The target was a bacterial NAD(P)-binding domain-containing protein, or possibly one domain of it. Its site combined a largely hydrophobic helical patch, a neighbouring stretch of strands, and surrounding loops bearing glycines and arginines.

Target sequence: MKLALFGATGLTGGLVLAQALEQGHEVTVLVRDPSRVSLSHPRLTVLGGSPIKPDDVERCVSAAEVVIHCLGIGGRGDGKSTTLISDSVNVVLKSMMNQGVPRIVCMSNVGAGGSGTWFANRIVLPLFIRWLLPIIEDKDRMEAALRASSVEWVSVRLPNIVEGPEKPLRISNDGRGIGLSITASSTARFLLQQVSSPEWIRSAPSISN

The starting design was a 68-residue minibinder with three helices: MAFFSEDEFYEMLEEFMERVADTDDPEEIDDAFEEVLEEYFGGADDEEFEEYGAGFALMMVVYFKNNN

In silico complex, binder last:
């Protein structure tokens, strides 16, 4: 299939790119610095640009059948709150609707779509506020944008991502019974499976190993 | 990278829970959390340290969700 990929220089996004090319997909990536993409492949097109600039996004999404959005927050740069993920997804959704691109698969986190009331635990609540709230708020904005759109979306809610081999998945609709972590290889495999699967359309499964 | 093992998580969690056993003060809880992070990852740069903190917090959210 023809894929547009955002976040190809990240740990998970790099594995998505490698696996997609191995599977015979045509992939267009948008990265801020093309020199950071060391992979060269006949079915790979590398575009330089910003994931929040409409013109750059439009070029990447052009002719794509599915968008995979793997922008990670791995370190917030200067440690400050960000809207980067939701800003980018909003721009991507507009481009998809204008160009008739039907499907997007996004990385989210466990905790998205929740409220502060389920964190009434005296230990968890202050840590959630200090360490997670800006990240979760950005993912909540992203998921709200997905729900408001007419596209076929999948929002994959992830726990802590670690390096390691591909392992069997646990999948949950309500976030209960998943493990503490997932390997980036396992994550990449699941994201690529959503390119053609109808199972999780307009849903936000939680996955782990 | 901000990745550590589940074994490290359980070691850190045990130590952290001991430090906060007798307090309801959010500042003391966050201080204890940072002390444990510093103990295990004090050599990290500022960006890596924040990533470890977010990772540990996310694993705790999942842990308490599963055990409540």
């Amino acid at each position: 299939m023809k894929l547009a990929l955002f976040g190809a220089t990240g740990l998970t996004g790099g594995l998505v790119l490698a696996q997609a090319l191995e599977q015979g997909h045509e992939v267009t990536v948008l990265v801020r610095d093309p020199s950071r993409v060391s992979l060269s492949h006949p079915r790979l097109t590398v575009l330089g640009g910003s994931p929040i600039k409409p013109d750059d996004v439009e070029r990447c999404v052009s002719a794509a059948e599915v968008v995979i959005h793997c922008l990670g927050i791995g370190g917030r740069g200067d440690g400050k709150s960000t809207t980067l993920i939701s800003d980018s997804v909003n721009v991507v959704l507009k481009s998809m609707m204008n160009q008739g691109v039907p499907r997007i698969v996004c990385m989210s986190n466990v905790g998205a779509g929740g409220s502060g009331t389920w964190f009434a635990n005296r230990i968890v609540l202050p840590l959630f506020i200090r360490w997670l709230l800006p990240i979760i708020e950005d993912k909540d904005r992203m998921e709200a944008a997905l729900r408001a759109s007419s596209v076929e979306w999948v929002s994959v809610r992830l726990p802590n991502i670690v390096e390691g081999p591909e392992k069997p998945l646990r999948i949950s609709n309500d976030g209960r019974g998943i493990g503490l972590s997932i390997t980036a290889s396992s994550t990449a495999r699941f994201l690529l499976q959503q390119v053609s699967s109808p199972e999780w359309i307009r849903s936000a499964p939680s996955i782990s190993n | 990278m901000a990745f550590f093992s589940e074994d490290e998580f359980y070691e850190m969690l045990e130590e952290f829970m001991e430090r906060v056993a007798d307090t309801d003060d959010p500042e003391e809880i966050d201080d204890a959390f940072e002390e444990v992070l510093e103990e295990y990852f004090g050599g990290a740069d500022d960006e890596e340290f924040e990533e470890y903190g977010a990772g540990f917090a996310l694993m705790m959210v999942v842990y308490f969700k599963n055990n409540n």

On the target, I123, V124, P126, L127, W131 and L132 formed the helical patch, with R76, R122 and R130 supplying positive charge. All three binder helices touched this patch, while the binder's N-terminus and helices 1 and 3 met a second target region around P159, E163 and L180. All effects on binding described here were estimated from computed structures and have not been tested in the laboratory.

Each mutant was made from, and compared with, the best binder so far, called the baseline. Mutations always refer to the binder.

The first mutant was E47N+A57L+N68L. In helix 3, E47 had grazed target G74 and G77, and A57 had rested against target W131 and L132; the terminal N68 had no stable partner. Predicted binding was greatly reduced. L57 met target L127, F128 and L132 but left W131, and binder M60 lost target L127. Neither N47 nor L68 held a contact. The larger leucine may have crowded a closely fitted spot, although its effect was not isolated.

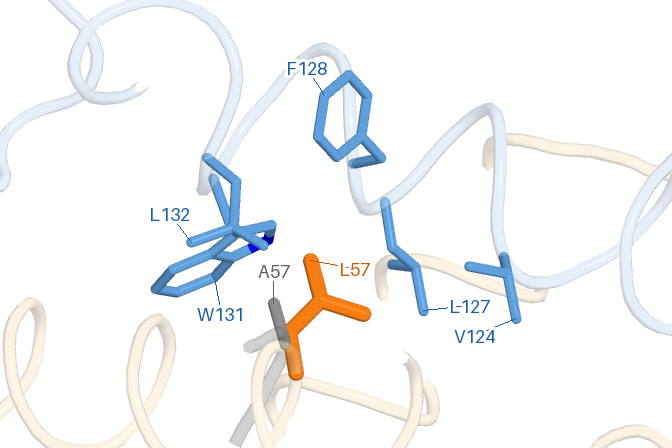
A57L beside target V124, L127, F128, W131 and L132, with the old side chain in gray, the new one in orange and target residues in blue. The close-ups each come from a single predicted structure, whose polar contacts are dashed; the text goes by what most predictions agree on, which may be fewer bonds.

L37Y+F64R replaced a helix 2 leucine that lay against target W131 and a helix 3 phenylalanine that covered target V124. It came out far behind in the prediction. Y37 found no lasting contact, binder E34 stopped packing against target W131, and R64 lay along target N121 and V124. Weaker coverage of the tryptophan and a charge beside a hydrophobic valine could both have contributed.

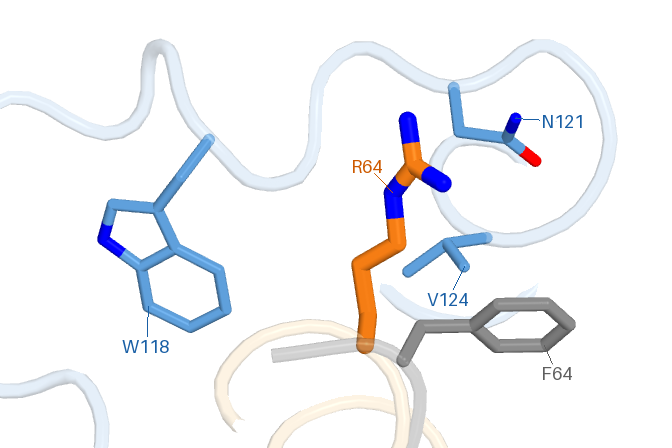
F64R with target W118, N121 and V124.

D24E lengthened an acidic residue in the loop before helix 2, where it had formed a salt bridge with target R122. Predicted binding was essentially unchanged. E24 still touched the arginine but no longer made the bridge, suggesting that this ion pair contributed little.

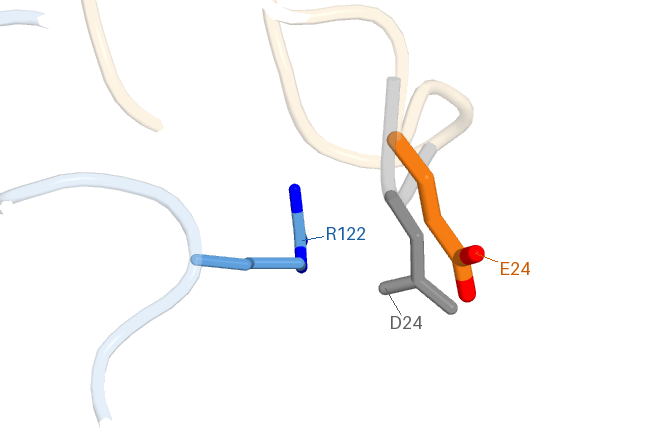
D24E next to target R122.

In F49M, the replaced helix 3 ring had only brushed target W131. The modelled interaction stayed about as strong. Methionine made the same marginal contact, so there was probably little to gain or lose in this setting.

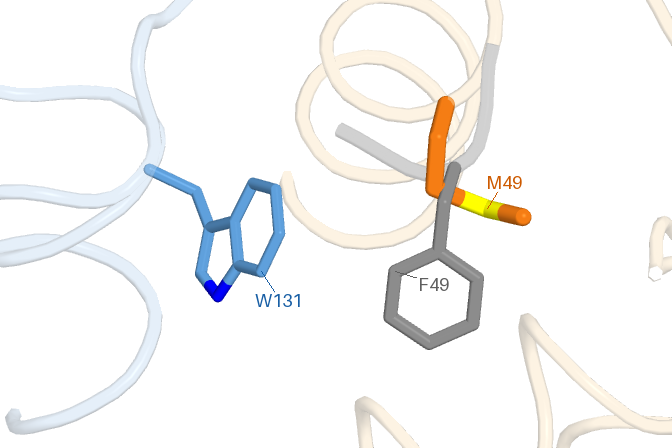
F49M next to target W131.

P26V+F64E changed a helix 2 proline touching target P126, along with the phenylalanine on target V124. The modelled interaction got weaker. V26 kept its partner, and E64 stayed on target V124 while hydrogen-bonding to N121, but binder D30 and E34 lost contacts with target W131. A carboxylate is costly to remove from water, and the new hydrogen bond may not have repaid that cost. The proline replacement could also have mattered.

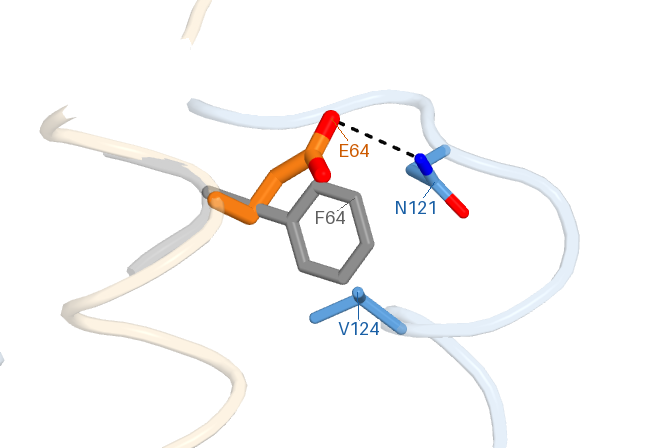
F64E with target N121 and V124.

M60I altered a helix 3 methionine that sat against target L127. Predicted binding was improved, and this mutant became the baseline. I60 held the same leucine and binder F64 gained target I123, although binder M17 and I29 lost their contacts with target I123 and L127, respectively. Isoleucine is branched and less flexible than methionine, so it may have offered a firmer hydrophobic surface. As the only mutation, it accounted for the gain.

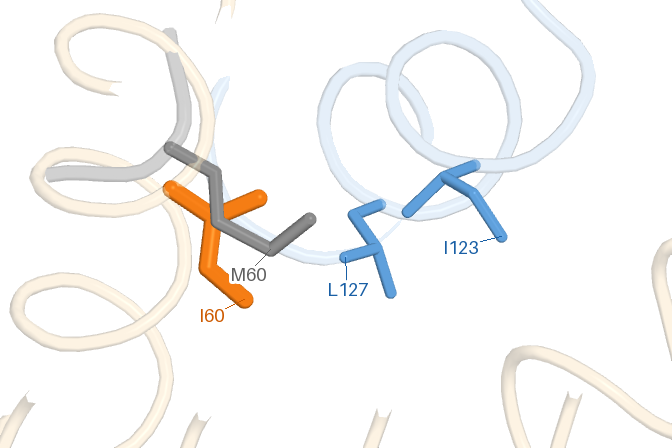
M60I with target I123 and L127.

E50Y removed a helix 3 glutamate that had touched target G75, G77 and W131 and paired with the charge of R130. The mutant came out level in the prediction and was not kept. Y50 spread across target I73, G75, R76, G77, W131 and I135 and hydrogen-bonded to the W131 backbone. This broader contact may only have offset the lost salt bridge, a reminder that touching more of a target need not help.

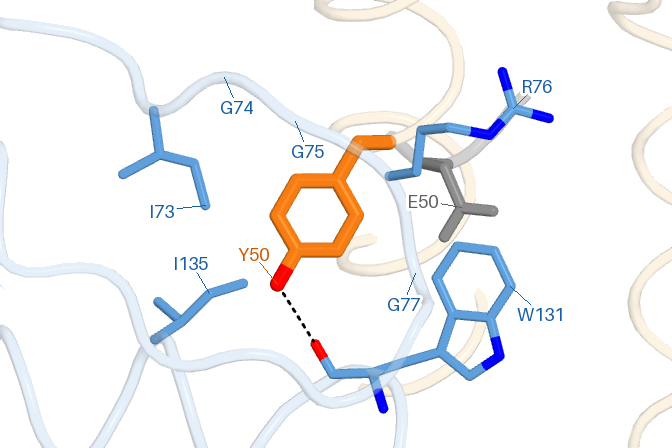
E50Y among target I73, G74, G75, R76, G77, W131 and I135.

Next came Y10F+F33Y+N68I. In the baseline, Y10 of helix 1 met target L180, F33 of helix 2 met target L127 and W131, and N68 now reached target F119. Predicted binding was reduced. Both new rings kept the old partners, but I68 lost its contact, and hydrogen bonds from binder E6 to target S181 and from binder D30 to target W131 disappeared. The added hydroxyl at position 33 may have suited its hydrophobic surroundings poorly, though any of the mutations could have been responsible.

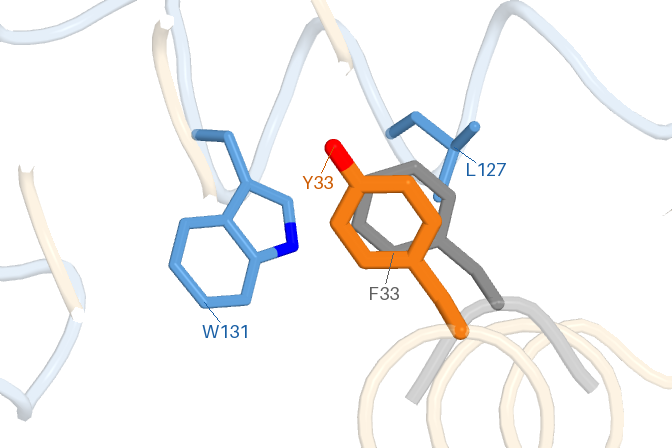
F33Y with target L127 and W131.

D30V+E50G+K65A replaced three charged side chains. D30 in helix 2 had hydrogen-bonded to target W131, E50 had bridged to target R130 while touching G75, G77 and W131, and K65 in helix 3 had leaned on target G116. The mutant came out ahead in the prediction, and all three mutations joined M60I in the baseline. V30 now lay against target P126 and R130, whereas G50 and A65 made only glancing contacts. New nonpolar packing by the valine, or fewer charges to strip of water, might explain the gain, but the contributions could not be separated.

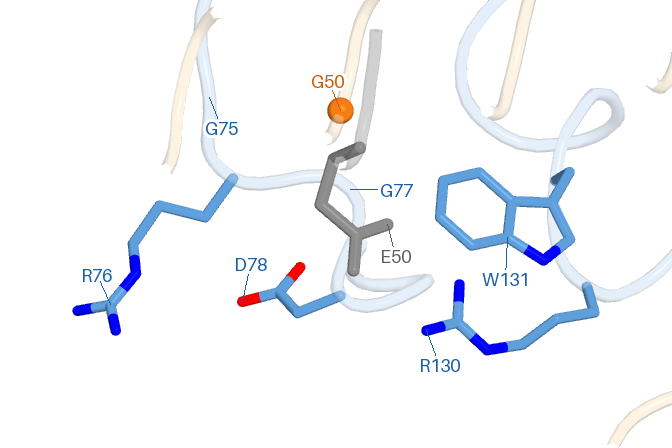
E50G among target G75, R76, G77, D78, R130 and W131.

Both mutations in E51Q+V61M fell in helix 3, where E51 had skimmed target I73 and V61 had rested on target W118. Predicted binding was about the same, so the baseline stood. Q51 remained peripheral, and M61 traded the tryptophan for target V124, F128 and L132. One set of hydrophobic contacts appeared to substitute for another.

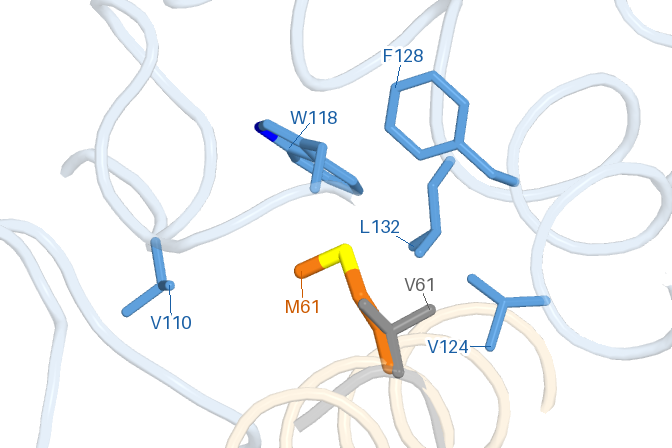
V61M among target V110, W118, V124, F128 and L132.

T23D+P26K changed a loop threonine that had a backbone hydrogen bond with target R122, and the proline facing target P126. The modelled interaction got neither stronger nor weaker. K26 kept the proline's contact. D23 hardly reached target R122, but binder A21, D22 and D24 formed backbone hydrogen bonds with it. The loop seemed able to hold this arginine in several ways, and binder P26 looked dispensable, which pointed toward F64E as the cause of the earlier P26V+F64E loss.

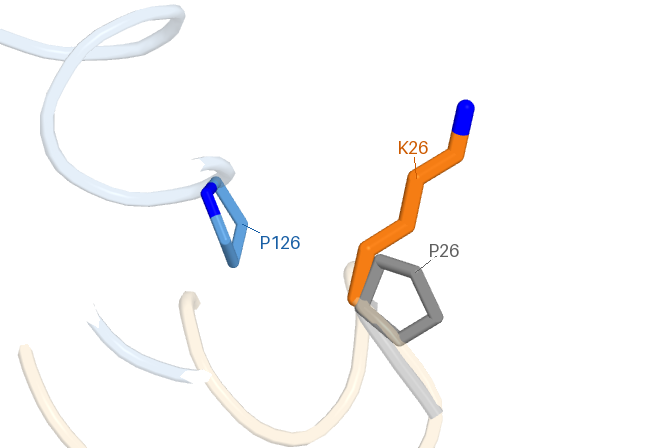
P26K next to target P126.

I29L+M59V+F64L exchanged hydrophobic residues for other hydrophobic residues. I29 in helix 2 had touched target R122, I123 and P126; in helix 3, M59 had touched target N160, and F64 target I123 and V124. This mutant came out behind in the prediction. The new side chains kept those partners except for target R122, and binder F9 lost target L180. Shape and size probably mattered beyond hydrophobicity alone, but the contacts did not single out a cause.

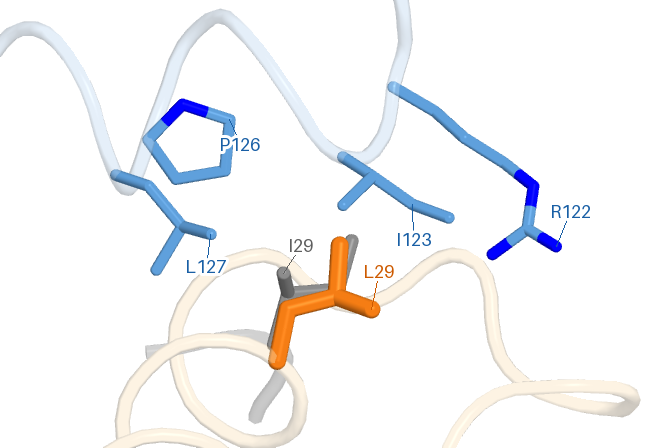
I29L with target R122, I123, P126 and L127.

V62D put an acid in place of a helix 3 valine that lay against target L180. Predicted binding was reduced. D62 still met the leucine, while binder F3 and F9 lost target E163 and L180, respectively. The likely reason was that a nonpolar neighbour offered the carboxylate nothing in exchange for its water. A contact can persist even when its chemistry no longer fits.

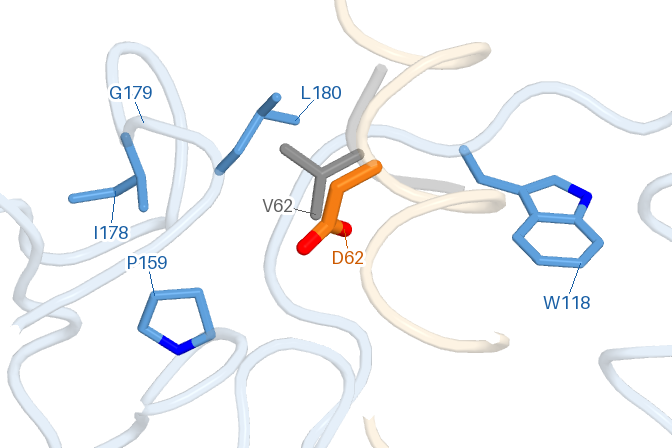
V62D among target W118, P159, I178, G179 and L180.

F33R+F64Q replaced the ring on target L127 and W131 and the ring on target I123 and V124. The modelled interaction weakened. Both new side chains kept those neighbours, and Q64 added a hydrogen bond to target N121, but binder L37 lost target W131. Flexible polar groups were presumably poor substitutes for flat nonpolar faces. Every mutant lacking F64 had fallen behind, although each also carried another mutation.

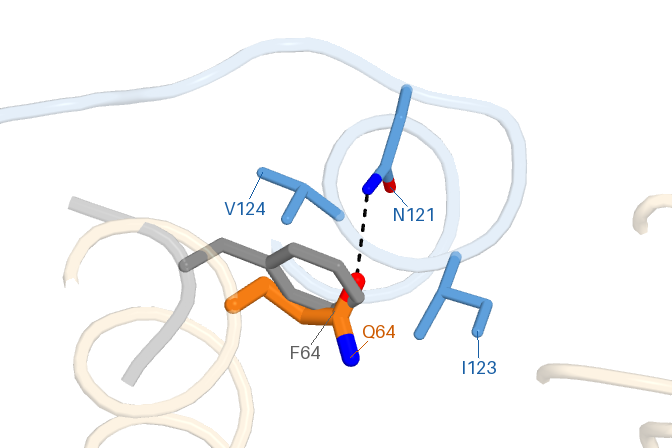
F64Q with target N121, I123 and V124.

In L58A+N66I, both in helix 3, the leucine had spanned target L132 and P159, and the asparagine had hydrogen-bonded to the backbone of target I178. Predicted binding was sharply reduced. A58 reached only target L132, and I66, whose side chain cannot hydrogen-bond, merely grazed target I178 and L180. A gap left by the leucine, loss of the polar contact, or both could have been responsible.

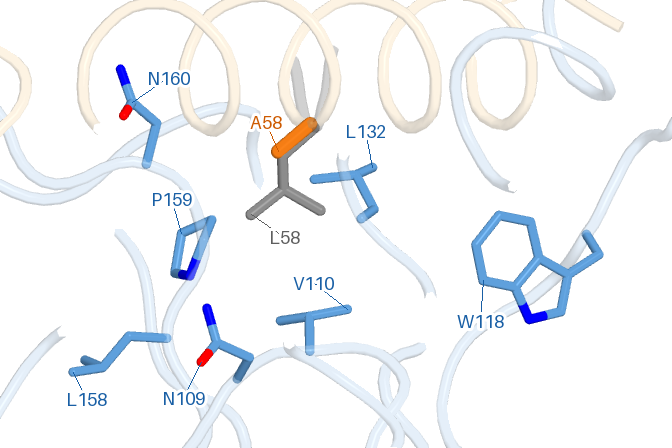
L58A among target N109, V110, W118, L132, L158, P159 and N160.

G50A+N66A changed the glycine lightly touching target R76, G77 and W131, together with the same asparagine bonded to target I178. It came out far behind the baseline in the prediction. A50 settled against target R76, and A66 had no stable contact. Two large losses now shared the removal of N66, suggesting that asparagine was useful there, though neither mutant tested it alone.

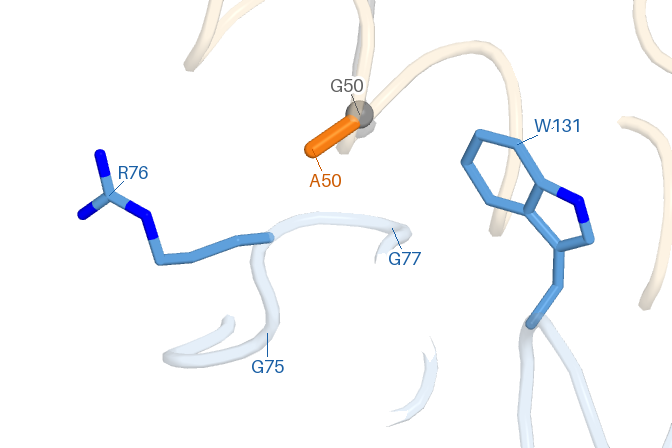
G50A with target G75, R76, G77 and W131.

F3S+V62I altered a phenylalanine near the N-terminus that lay on target E163, and the valine on target L180. The modelled interaction got stronger, and both mutations entered the baseline. S3 touched target V162 and hydrogen-bonded to the E163 backbone, while I62 stayed on target L180. Serine may have suited the strand's backbone, and isoleucine may have filled the space by the leucine better, consistent with the nonpolar preference implied by V62D. Binder N66 lost its hydrogen bond despite the gain, so that bond alone was unlikely to explain the two preceding losses.

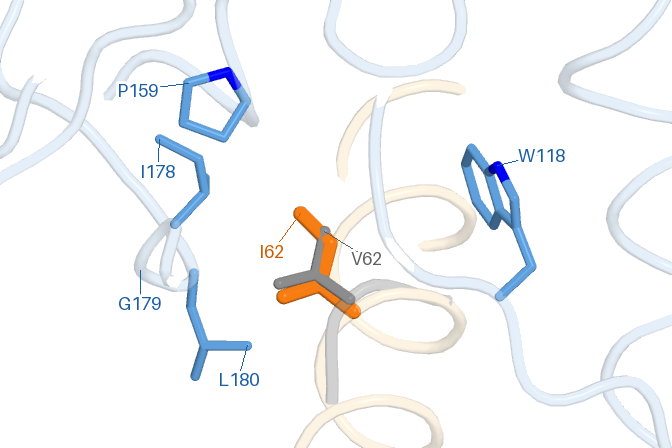
V62I among target W118, P159, I178, G179 and L180.

E51Q+N68S changed a glutamate just within reach of target G72 and I73, and the terminal asparagine on target F119. Predicted binding was effectively unchanged, and neither mutation was kept. Q51 lay against target I73, S68 retained target F119, and binder N66 regained its hydrogen bond. These peripheral positions seemed tolerant of mild polar substitutions.

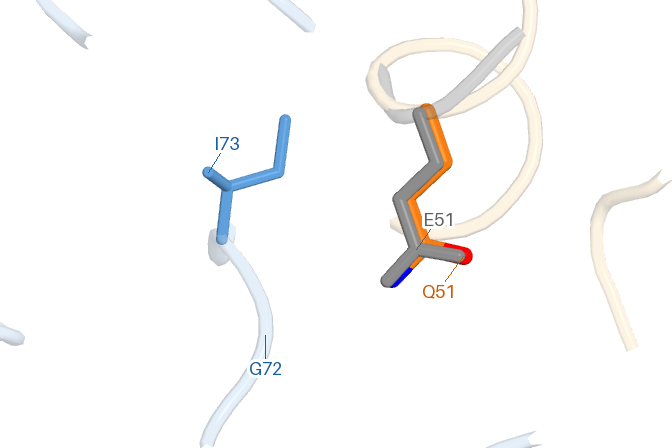
E51Q with target G72 and I73.

The best design overall was therefore F3S+D30V+E50G+M60I+V62I+K65A. It came out far ahead of the starting design in the prediction, with a confidently modelled interface.

Its sequence was: MASFSEDEFYEMLEEFMERVADTDDPEEIVDAFEEVLEEYFGGADDEEFGEYGAGFALMIVIYFANNN

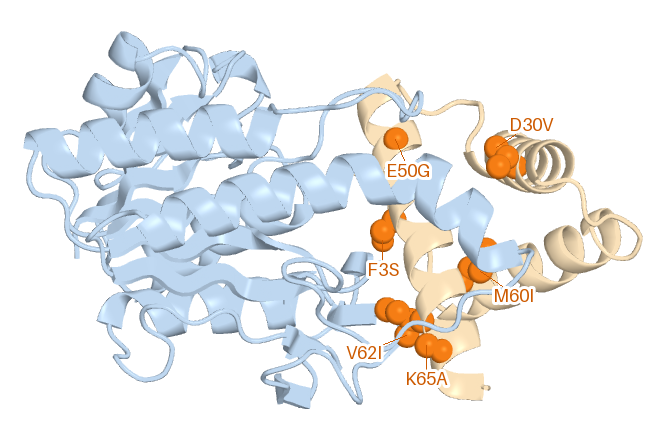
The whole final complex, with the target in pale blue, the binder in pale orange and side chains that differ from the start as orange spheres.

Taken together, the predictions favored well-fitted hydrophobic coverage of the target's helical patch. Binder F16, I29, F33, L37, I60 and F64 supplied much of it, and isoleucine at 60 was the only gain shown by a single mutation. The better designs kept phenylalanine at 33 and 64, a small alanine at 57 and leucine at 58. Against target L180, they favored a branched nonpolar residue at binder position 62.

Around this core, the favored design placed binder S3 by the target E163 backbone, E6 by target S181, and acidic D24, E34, E38 and D46 by the target's arginines. It also retained N66, and gained from V30, G50 and A65 as a group. The predictions argued most directly against an acid at binder position 62 and, through combined mutants, against polar or charged replacements at 33 and 64, extra bulk at 37 or 57, a shortened side chain at 58, and nonpolar replacements at 66.